Biochemist: The target is an acyltransferase from Selenomonadaceae: MSGKAKNICLGQGCKIRGELVVYPYAGRIIMGDYCYLGEGSRIWSENEIIIGNNVLIAHNVDIHDSNDHPIEPLTRHYHFKDICSIGFSEKYNLRSKPITIGDNAWIGFGASIMKGVRIGKNSIVAAKSVVTHDIPDNVIVAGNPAKIVRRLSDEELSL

The starting minibinder is: VENPAAVIDIEPDADGRIERATLEVNDRLPGIKVNAVLLIDRRLNVLRVRADVPDPGDPDDAFR

Structure prediction before any mutation:
């Protein structure tokens, strides 16, 4: 297995109208069947982002599994200089943590999913929400930071 | 996904820059082309991907 060379895996029926972004040295994005990524949305992976089946990700969503830059001020400045000359490279610790998004989740437009977050199946992230902590199955969350608004009913889950 | 429809790989060069990006399509999609844009962003040294992976069971989706 040259297995770490499987940087992006897409199931059948996926419509990626936004962008999937990986680095030459790291990053892995795995999407199941029948997923939608809306225009203007970006999934940026330095670690691993695993998305199940039937996931609806609306437009202008950001899903990043790293800090994008070091948190130390001088190191961050050097990172900027390197990006402007050689681009992203393995020299820097971006403190990445994997993201998972369960089957049938709906990520509303303009939402942000932060590193290390697990979003449970069937859950809905309301538009413009910022998810900083794990979301259980079968809930609706909203806000910045996102909080549980309510649970989906048994009837809603059966439909 | 155990049996993905499309797999995209990066091959970096010795300097850690992207040398090549490749698309492999699952044989279970005969006669149907995956429409993908694999953009090597040389300034940022990242791969950017957009894609339309058809559903072989949907005749309206079987094109492109």
């Amino acid at each position: 297995m040259s297995g770490k060379a499987k940087n992006i895996c897409l199931g059948q029926g996926c419509k990626i109208r936004g962008e999937l972004v990986v680095y030459p040295y790291a990053g892995r994005i795995i999407m199941g069947d029948y997923c939608y990524l809306g225009e203007g949305s970006r999934i940026w992976s330095e670690n691993e982002i695993i998305i199940g089946n039937n996931v609806l990700i609306a437009h202008n969503v950001d899903i990043h599994d790293s800090n994008d830059h070091p948190i130390e001020p001088l190191t961050r400045h050097y990172h900027f200089k390197d990006i402007c000359s050689i681009g992203f490279s393995e020299k820097y610790n971006l403190r990445s943590k994997p993201i998972t998004i369960g089957d049938n989740a709906w990520i509303g437009f303009g939402a942000s999913i932060m590193k290390g977050v697990r979003i449970g199946k069937n859950s809905i992230v309301a538009a413009k929400s910022v998810v900083t902590h794990d979301i259980p199955d079968n809930v609706i969350v909203a806000g910045n930071p996102a909080k549980i608004v309510r649970r989906l009913s048994d009837e809603e889950l059966s439909l | 996904v155990e049996n993905p429809a499309a797999v995209i790989d990066i091959e970096p060069d010795a300097d850690g820059r992207i040398e090549r990006a490749t698309l492999e399509v699952n044989d279970r999609l005969p006669g149907i082309k995956v429409n993908a844009v694999l953009l090597i962003d040389r300034r940022l040294n990242v791969l950017r991907v957009r894609a339309d992976v058809p559903d072989p069971g949907d005749p309206d989706d079987a094109f492109r």

Structural biologist: Every structure and binding outcome here is computed, with no measurement behind it.

Biochemist: What do the binder mutations p.Ile8Leu, p.Asn45Tyr and p.Val46Leu do?

Structural biologist: Binder Ile8 pairs with the target backbone at Asn7 and Ile8. Asn45 touches target Pro24 and Gly87 and hydrogen-bonds to Phe88, while Val46 rests against Val21, Tyr23 and Phe88. Predicted affinity falls sharply, and no reliable pose emerges. The larger side chains may crowd this patch.

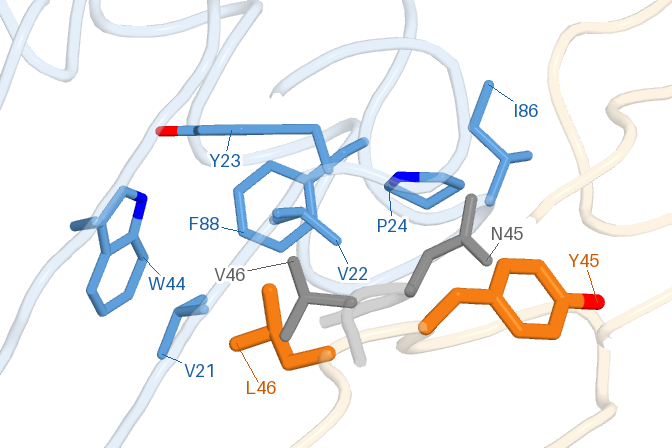
Mutations p.Val46Leu and p.Asn45Tyr near target Val21, Tyr23, Pro24 and Phe88, with old side chains gray, new ones orange and target residues blue. Throughout, dashed lines are the polar contacts of just the one model drawn; the description keeps to bonds found in a majority of the models.

Biochemist: What about p.Val1Ala, p.Val49Glu and p.Ala51Val?

Structural biologist: Val1 touches target Gly32. On the binder's fourth strand, Val49 contacts target Ile8 and pairs with Leu20, and Ala51 pairs with and touches Ile16. By the model, this mutant is far less likely to bind. Its placement is uncertain, but burying a glutamate against isoleucine would plausibly be costly.

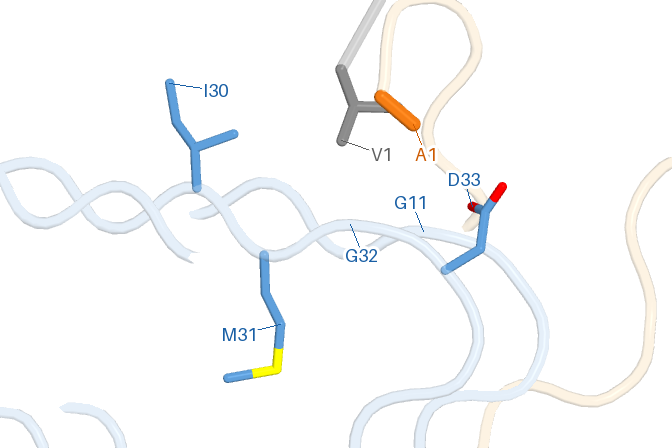
Mutation p.Val1Ala near target Ile30 and Gly32.

Biochemist: And p.Ile10Val, p.Asn45Ile, p.Ala51Leu and p.Asp52Tyr?

Structural biologist: Ile10 lies against target Asn7, Val22 and Pro24, Asn45 bonds to Phe88, Ala51 meets Ile16, and Asp52 forms a salt bridge with Lys15. Predicted affinity falls steeply, leaving no dependable pose. Isoleucine cannot make asparagine's side-chain hydrogen bond, and tyrosine lacks aspartate's charge, so either could contribute.

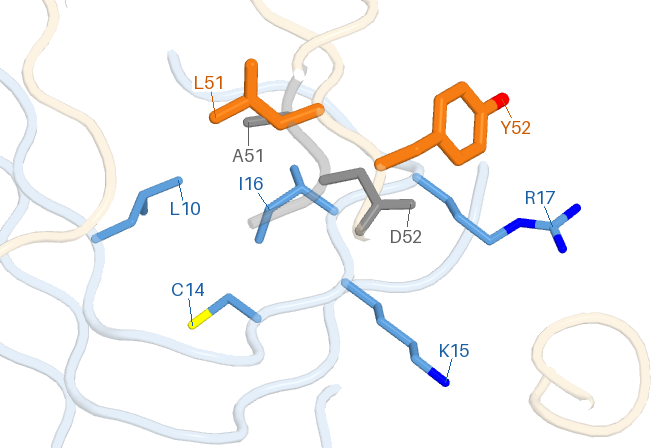
Mutations p.Ala51Leu and p.Asp52Tyr near target Lys15 and Ile16.

Biochemist: How does the mutant with p.Arg17Gln, p.Asn45Thr, p.Ala51Ser and p.Val53Leu fare?

Structural biologist: Binder Arg17 hydrogen-bonds to the backbone of target Ile86, as Asn45 does to Phe88. Ala51 sits on Ile16, and Val53 nestles among Leu10, Gln12 and Cys14. Binding becomes much less likely in the model, which cannot place the mutant. The shorter glutamine and threonine may fail to reach their backbone partners.

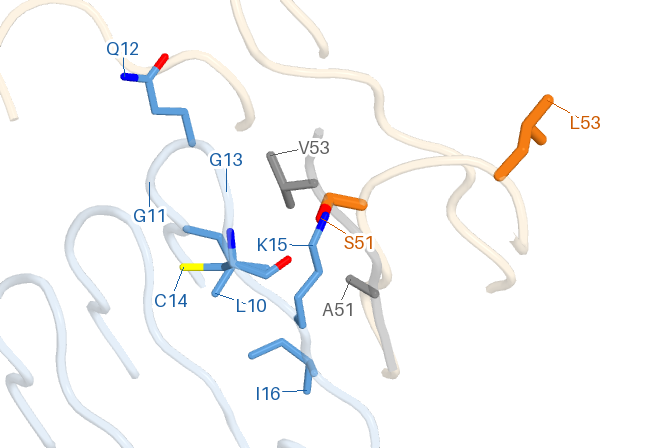
Mutations p.Val53Leu and p.Ala51Ser, laid onto the parent's pose, near target Leu10, Cys14 and Ile16.

Biochemist: What happens with p.Pro4Ala, p.Leu47Phe, p.Arg48Gln and p.Asp55His?

Structural biologist: Pro4 leans on target Cys9, Leu47 pairs with and covers Val22, Arg48 forms a salt bridge with Glu19, and Asp55 hydrogen-bonds to Tyr34. There is a large fall in predicted affinity, with no trustworthy pose. Glutamine gives up the charge pairing, and phenylalanine may fit poorly. The parent sequence is still the starting design.

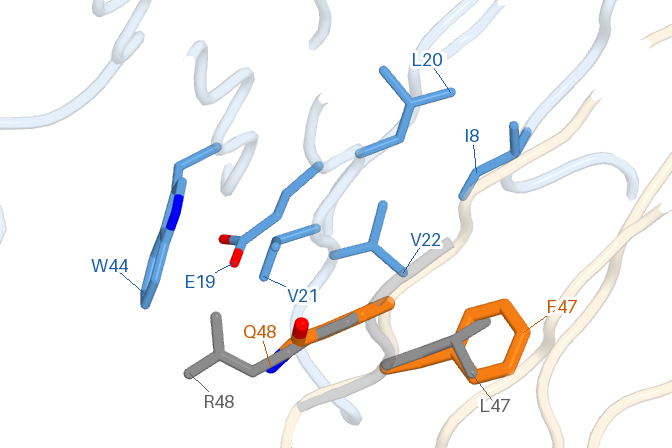
Mutations p.Leu47Phe and p.Arg48Gln near target Glu19 and Val22.

Biochemist: What about p.Ile10Ala, p.Pro54Ala and p.Asp55Ala?

Structural biologist: Ile10 contacts target Asn7, Val22 and Pro24, Pro54 makes a backbone bond with Gly13, and Asp55 bonds to Tyr34. This mutant is more likely to bind, by the model, and becomes the parent sequence. Ala10 keeps only its backbone bond to Asn7, Ala54 has no steady partner, and Ala55 touches Gln12 and Tyr34. Binder Pro12 now reaches target Pro24, while Asp52 loses its bridge to Lys15. With so much lost, the contacts don't explain the gain.

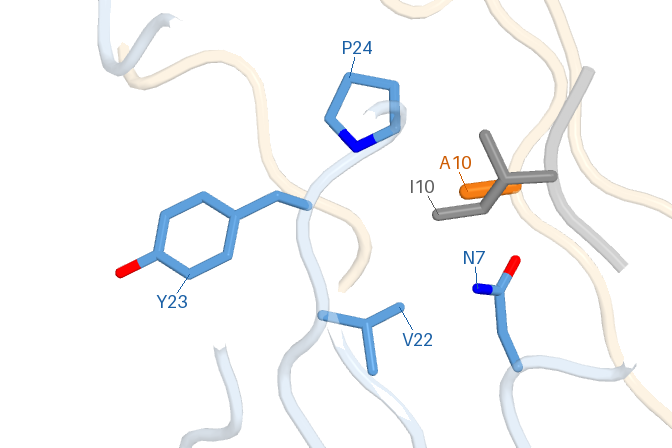
Mutation p.Ile10Ala near target Asn7, Val22 and Pro24.

Biochemist: On that parent, what do p.Val1Leu, p.Glu2Pro, p.Leu39Arg and p.Arg43Glu do?

Structural biologist: Val1 touches target Ile30 and Gly32, Glu2 and Leu39 have no steady partners, and Arg43 grazes Ile83, Ile86 and Gly87. Predicted affinity rises, so all four mutations are carried forward in a new parent sequence. Leu1 reaches target Cys9, Leu10 and Ile30, and Arg39 forms a salt bridge with Glu19. Pro2 and Glu43 contact little or nothing. Better hydrophobic coverage and the new charge pair probably help, though neither is tested alone.

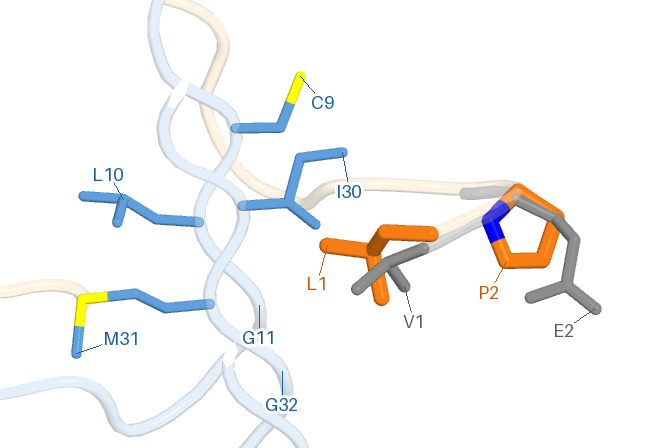
Mutations p.Val1Leu and p.Glu2Pro near target Cys9, Leu10 and Ile30.

Biochemist: And p.Pro12Ala, p.Ile32Arg, p.Leu47Lys and p.Ala51Gly?

Structural biologist: Pro12 and Ile32 only brush target Pro24 and Gln12, respectively. Leu47 covers Val22, and Ala51 pairs with Ile16. The model finds this mutant much less likely to bind and settles on no pose. Lysine would bring charge to a nonpolar contact, and glycine could loosen the strand.

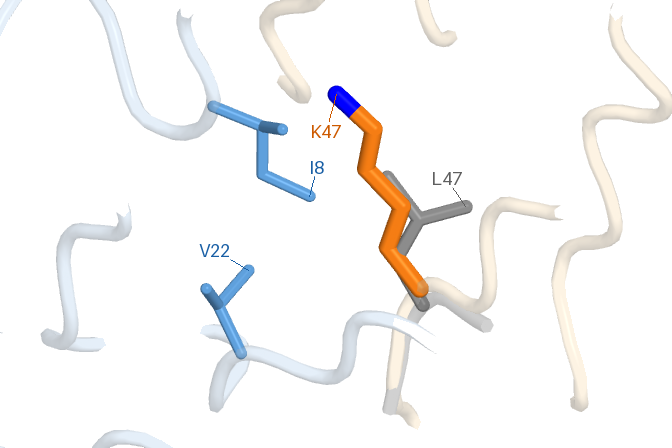
Mutation p.Leu47Lys near target Ile8 and Val22.

Biochemist: What comes of p.Ala10Pro, p.Pro12Leu and p.Asp52Leu?

Structural biologist: Ala10's backbone bonds to target Asn7, Pro12 skims Pro24, and Asp52 again bridges to Lys15 in this parent. Predicted affinity falls a long way, and the pose is unresolved. Proline has no backbone NH to donate, and leucine cannot pair with lysine's charge, so both are suspects.

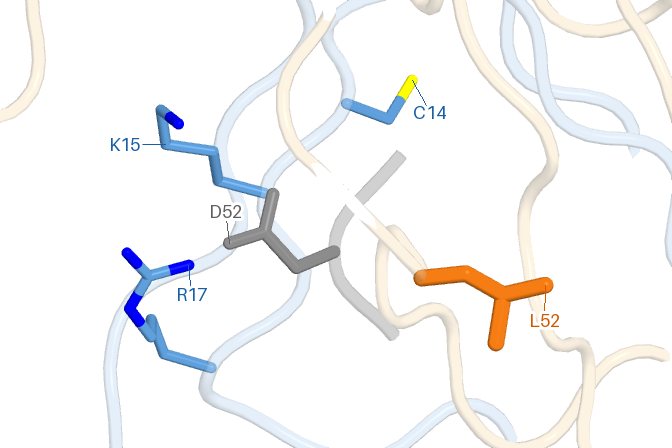
Mutation p.Asp52Leu, laid onto the parent's pose, near target Lys15 and Arg17.

Biochemist: How about p.Leu1Val, p.Pro12Tyr and p.Arg64Asn?

Structural biologist: Leu1 lies on target Cys9, Leu10 and Ile30, Pro12 is just within reach of Pro24, and Arg64 has no steady partner. This mutant is less likely to bind, by the model. Val1 touches only Gly32, and Asn64 stays free. Tyr12 rests on Pro24 and hydrogen-bonds to its backbone, and binder Asp52 gains a bridge to target Arg17. Those additions apparently don't make up for losing leucine's reach.

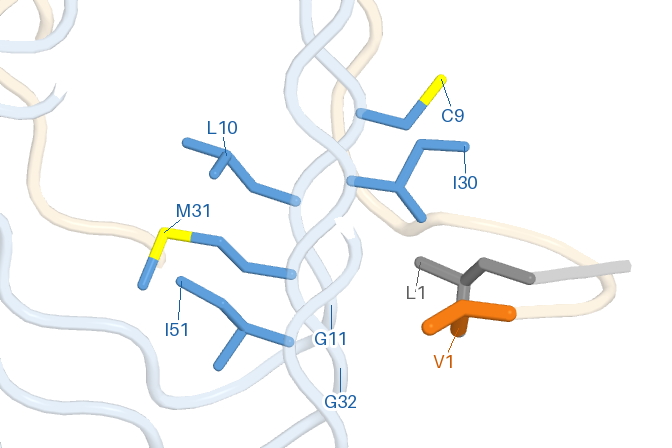
Mutation p.Leu1Val near target Cys9, Leu10, Ile30 and Gly32.

Biochemist: What do p.Ala6Ile, p.Pro12Leu, p.Asp13Tyr and p.Ala51Asp give?

Structural biologist: Ala6 pairs with the backbone of target Leu10, and Ala51 with Ile16. Pro12 grazes Pro24, and Asp13 makes no lasting contact. Predicted affinity falls heavily, without a credible pose. Aspartate is a poor strand former and would sit beside a hydrophobic residue. Every mutant altering Ala51 so far fares badly, but each carries other mutations too.

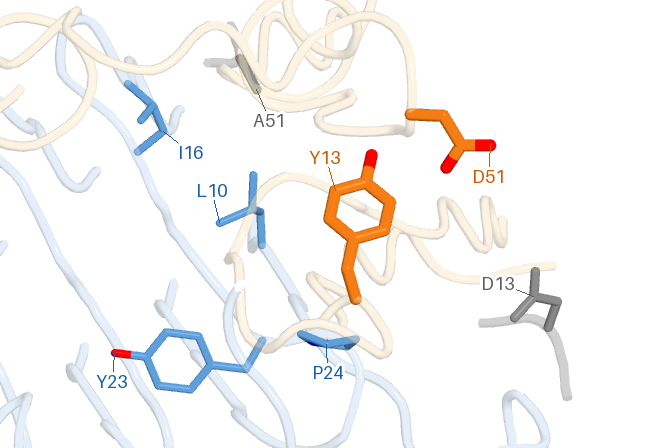
Mutations p.Ala51Asp and p.Asp13Tyr, laid onto the parent's pose, near target Ile16, Tyr23 and Pro24.

Biochemist: And p.Val7Thr, p.Asp9Pro, p.Asp58Glu and p.Asp61Pro?

Structural biologist: Val7 touches target Lys6 and Cys9, Asp9 hydrogen-bonds to Asn7's backbone, Asp58 bonds to Tyr34, and Asp61 has no steady partner. By the model, binding is far less likely. Thr7 loses Cys9, Pro9 only brushes Ala5 and Asn7, Glu58 trades Tyr34 for a salt bridge with Lys15, and Pro61 stays free. A polar residue and a proline probably weaken the first strand's fit.

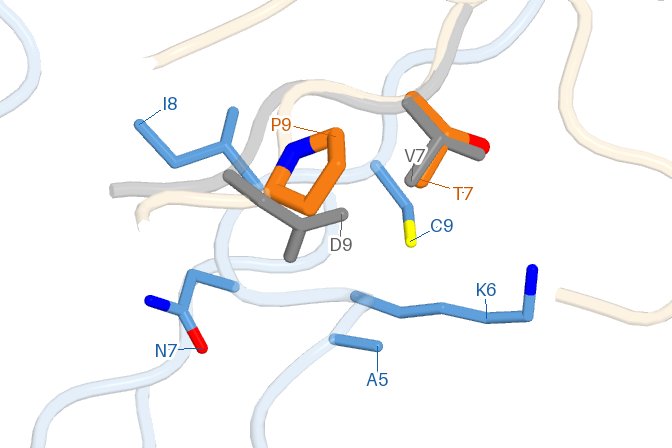
Mutations p.Val7Thr and p.Asp9Pro near target Lys6, Asn7 and Cys9.

Biochemist: What happens with p.Leu1Trp, p.Pro12Tyr, p.Gly16Lys and p.Leu47Val?

Structural biologist: Leu1 covers target Cys9, Leu10 and Ile30, Pro12 and Gly16 skim Pro24, and Leu47 sits on Val22. Predicted affinity falls markedly. Trp1 contacts target Ile30 and Ile50 but leaves Cys9 and Leu10. Val47 keeps its backbone bond yet no longer packs against Val22, and Tyr12 and Lys16 make only glancing contacts. Tryptophan seems too bulky for its site, and valine too short.

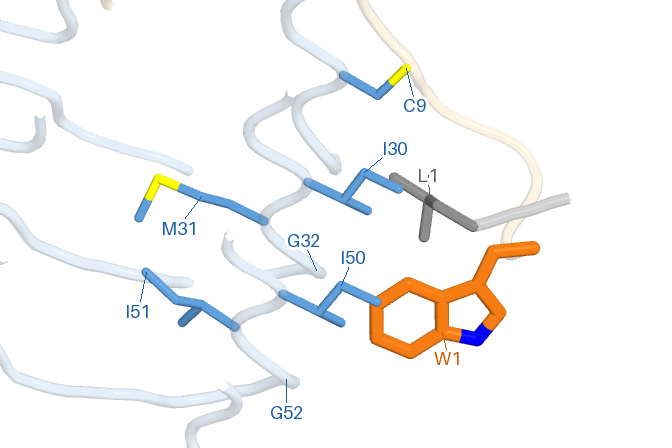
Mutation p.Leu1Trp near target Cys9, Ile30 and Ile50.

Biochemist: What about p.Leu1Arg, p.Pro4Gly and p.Leu44Ser?

Structural biologist: Leu1 occupies that same hydrophobic patch, Pro4 touches target Cys9, and Leu44 pairs with and leans on Phe88. The mutant is less likely to bind, according to the model. Arg1 finds no steady partner and Gly4 only grazes Leu10, whereas Ser44 keeps both interactions with Phe88. That points toward lost packing at the binder's N-terminus.

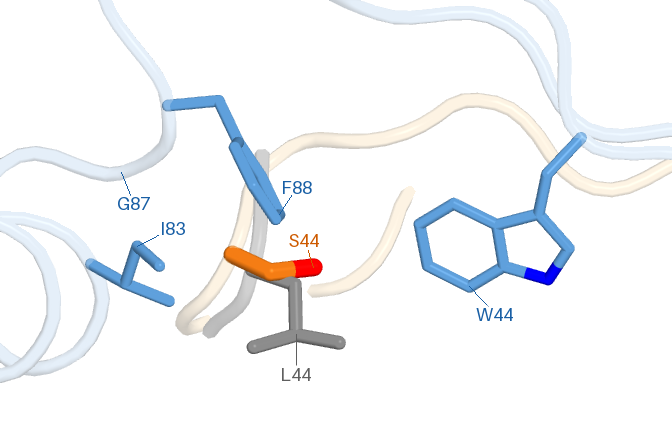
Mutation p.Leu44Ser near target Trp44 and Phe88.

Biochemist: How do p.Leu1Ser, p.Val7Pro, p.Asp13Ala and p.Val53Thr turn out?

Structural biologist: Leu1 and Val7 both contact target Cys9, Asp13 is free, and Val53 touches Leu10 while pairing with Gly13 and Cys14. Predicted affinity falls sharply, and the pose shifts. Thr53 adds hydrogen bonds to the target backbone at Gly11, Gly13 and Cys14, and Pro7 still touches Lys6 and Cys9. However, Ser1 leaves its patch, and binder Pro4 and Ala5 lose their hold on Cys9 and Leu10. The disturbed N-terminal segment probably outweighs the new bonds.

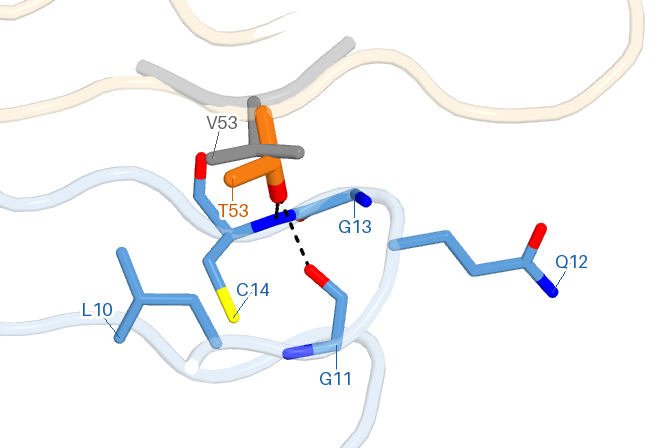
Mutation p.Val53Thr near target Leu10, Gly11, Gly13 and Cys14.

Biochemist: And p.Leu1Met, p.Ala10Ile, p.Lys33Arg and p.Glu43Arg?

Structural biologist: Leu1 rests on target Cys9, Leu10 and Ile30, Ala10 bonds to Asn7, Lys33 has no steady partner, and Glu43 brushes Ile83 and Gly87. Predicted affinity is essentially unchanged, so the parent sequence stays. Met1 spreads over Leu10, Gly11, Ile30, Met31 and Gly32, Ile10 regains Val22 and Pro24, and the arginines add little. Methionine appears to stand in for leucine, and the extra packing brings no net gain.

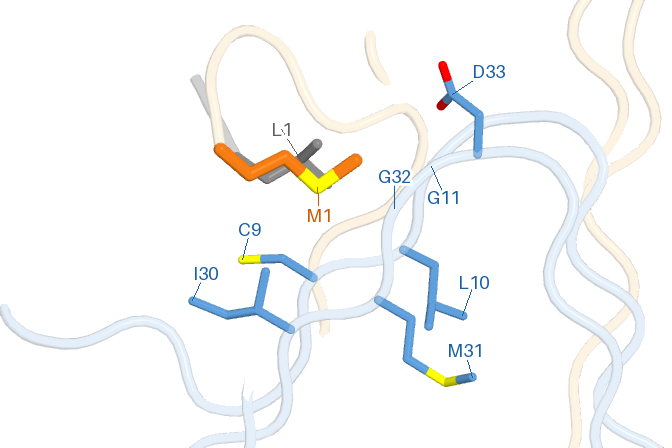
Mutation p.Leu1Met near target Leu10, Ile30, Met31 and Gly32.

Biochemist: Which design is best overall?

Structural biologist: The one carrying p.Val1Leu, p.Glu2Pro, p.Ile10Ala, p.Leu39Arg, p.Arg43Glu, p.Pro54Ala and p.Asp55Ala, which has a confidently modelled interface and higher predicted affinity than the start: LPNPAAVIDAEPDADGRIERATLEVNDRLPGIKVNAVLRIDRELNVLRVRADVAAPGDPDDAFR

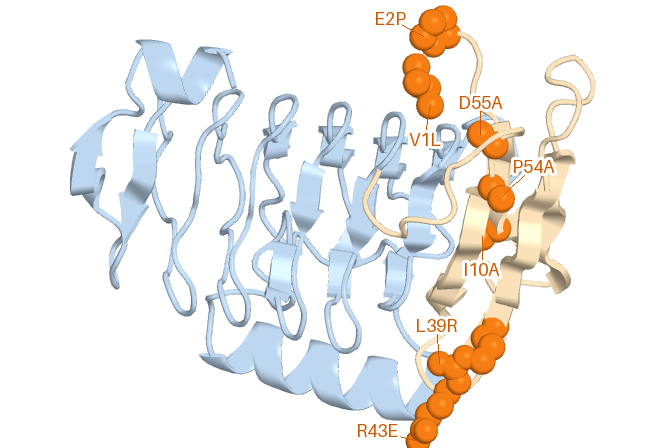
The whole final complex, with the target pale blue, the binder pale orange and side chains that differ from the start as orange spheres.

Biochemist: So what does this target want from a binder?

Structural biologist: The predictions favor backbone pairing along two binder segments: residues 5 to 10 against target Asn7 to Leu10, and residues 44 to 53 against Phe88 and the stretch from Gly13 to Val22. They favor keeping modest nonpolar side chains there, namely Val7, Val46, Leu47, Val49, Ala51 and Val53, with Pro4 against target Cys9. Position 1 does best with leucine or methionine reaching target Leu10 and Ile30, while position 10 accepts alanine or isoleucine.

The favored polar partners are binder Arg39 and Arg48 for target Glu19, Asp52 for Lys15, Asp58 for Tyr34, and Asn45 and Arg17 for the backbones of Phe88 and Ile86.

The predictions argue against prolines within the first strand, charges or aromatic bulk at the nonpolar sites, and small or polar residues at position 1. Because the mutations always come in groups, each preference is an inference, and added contacts alone do not guarantee higher predicted affinity.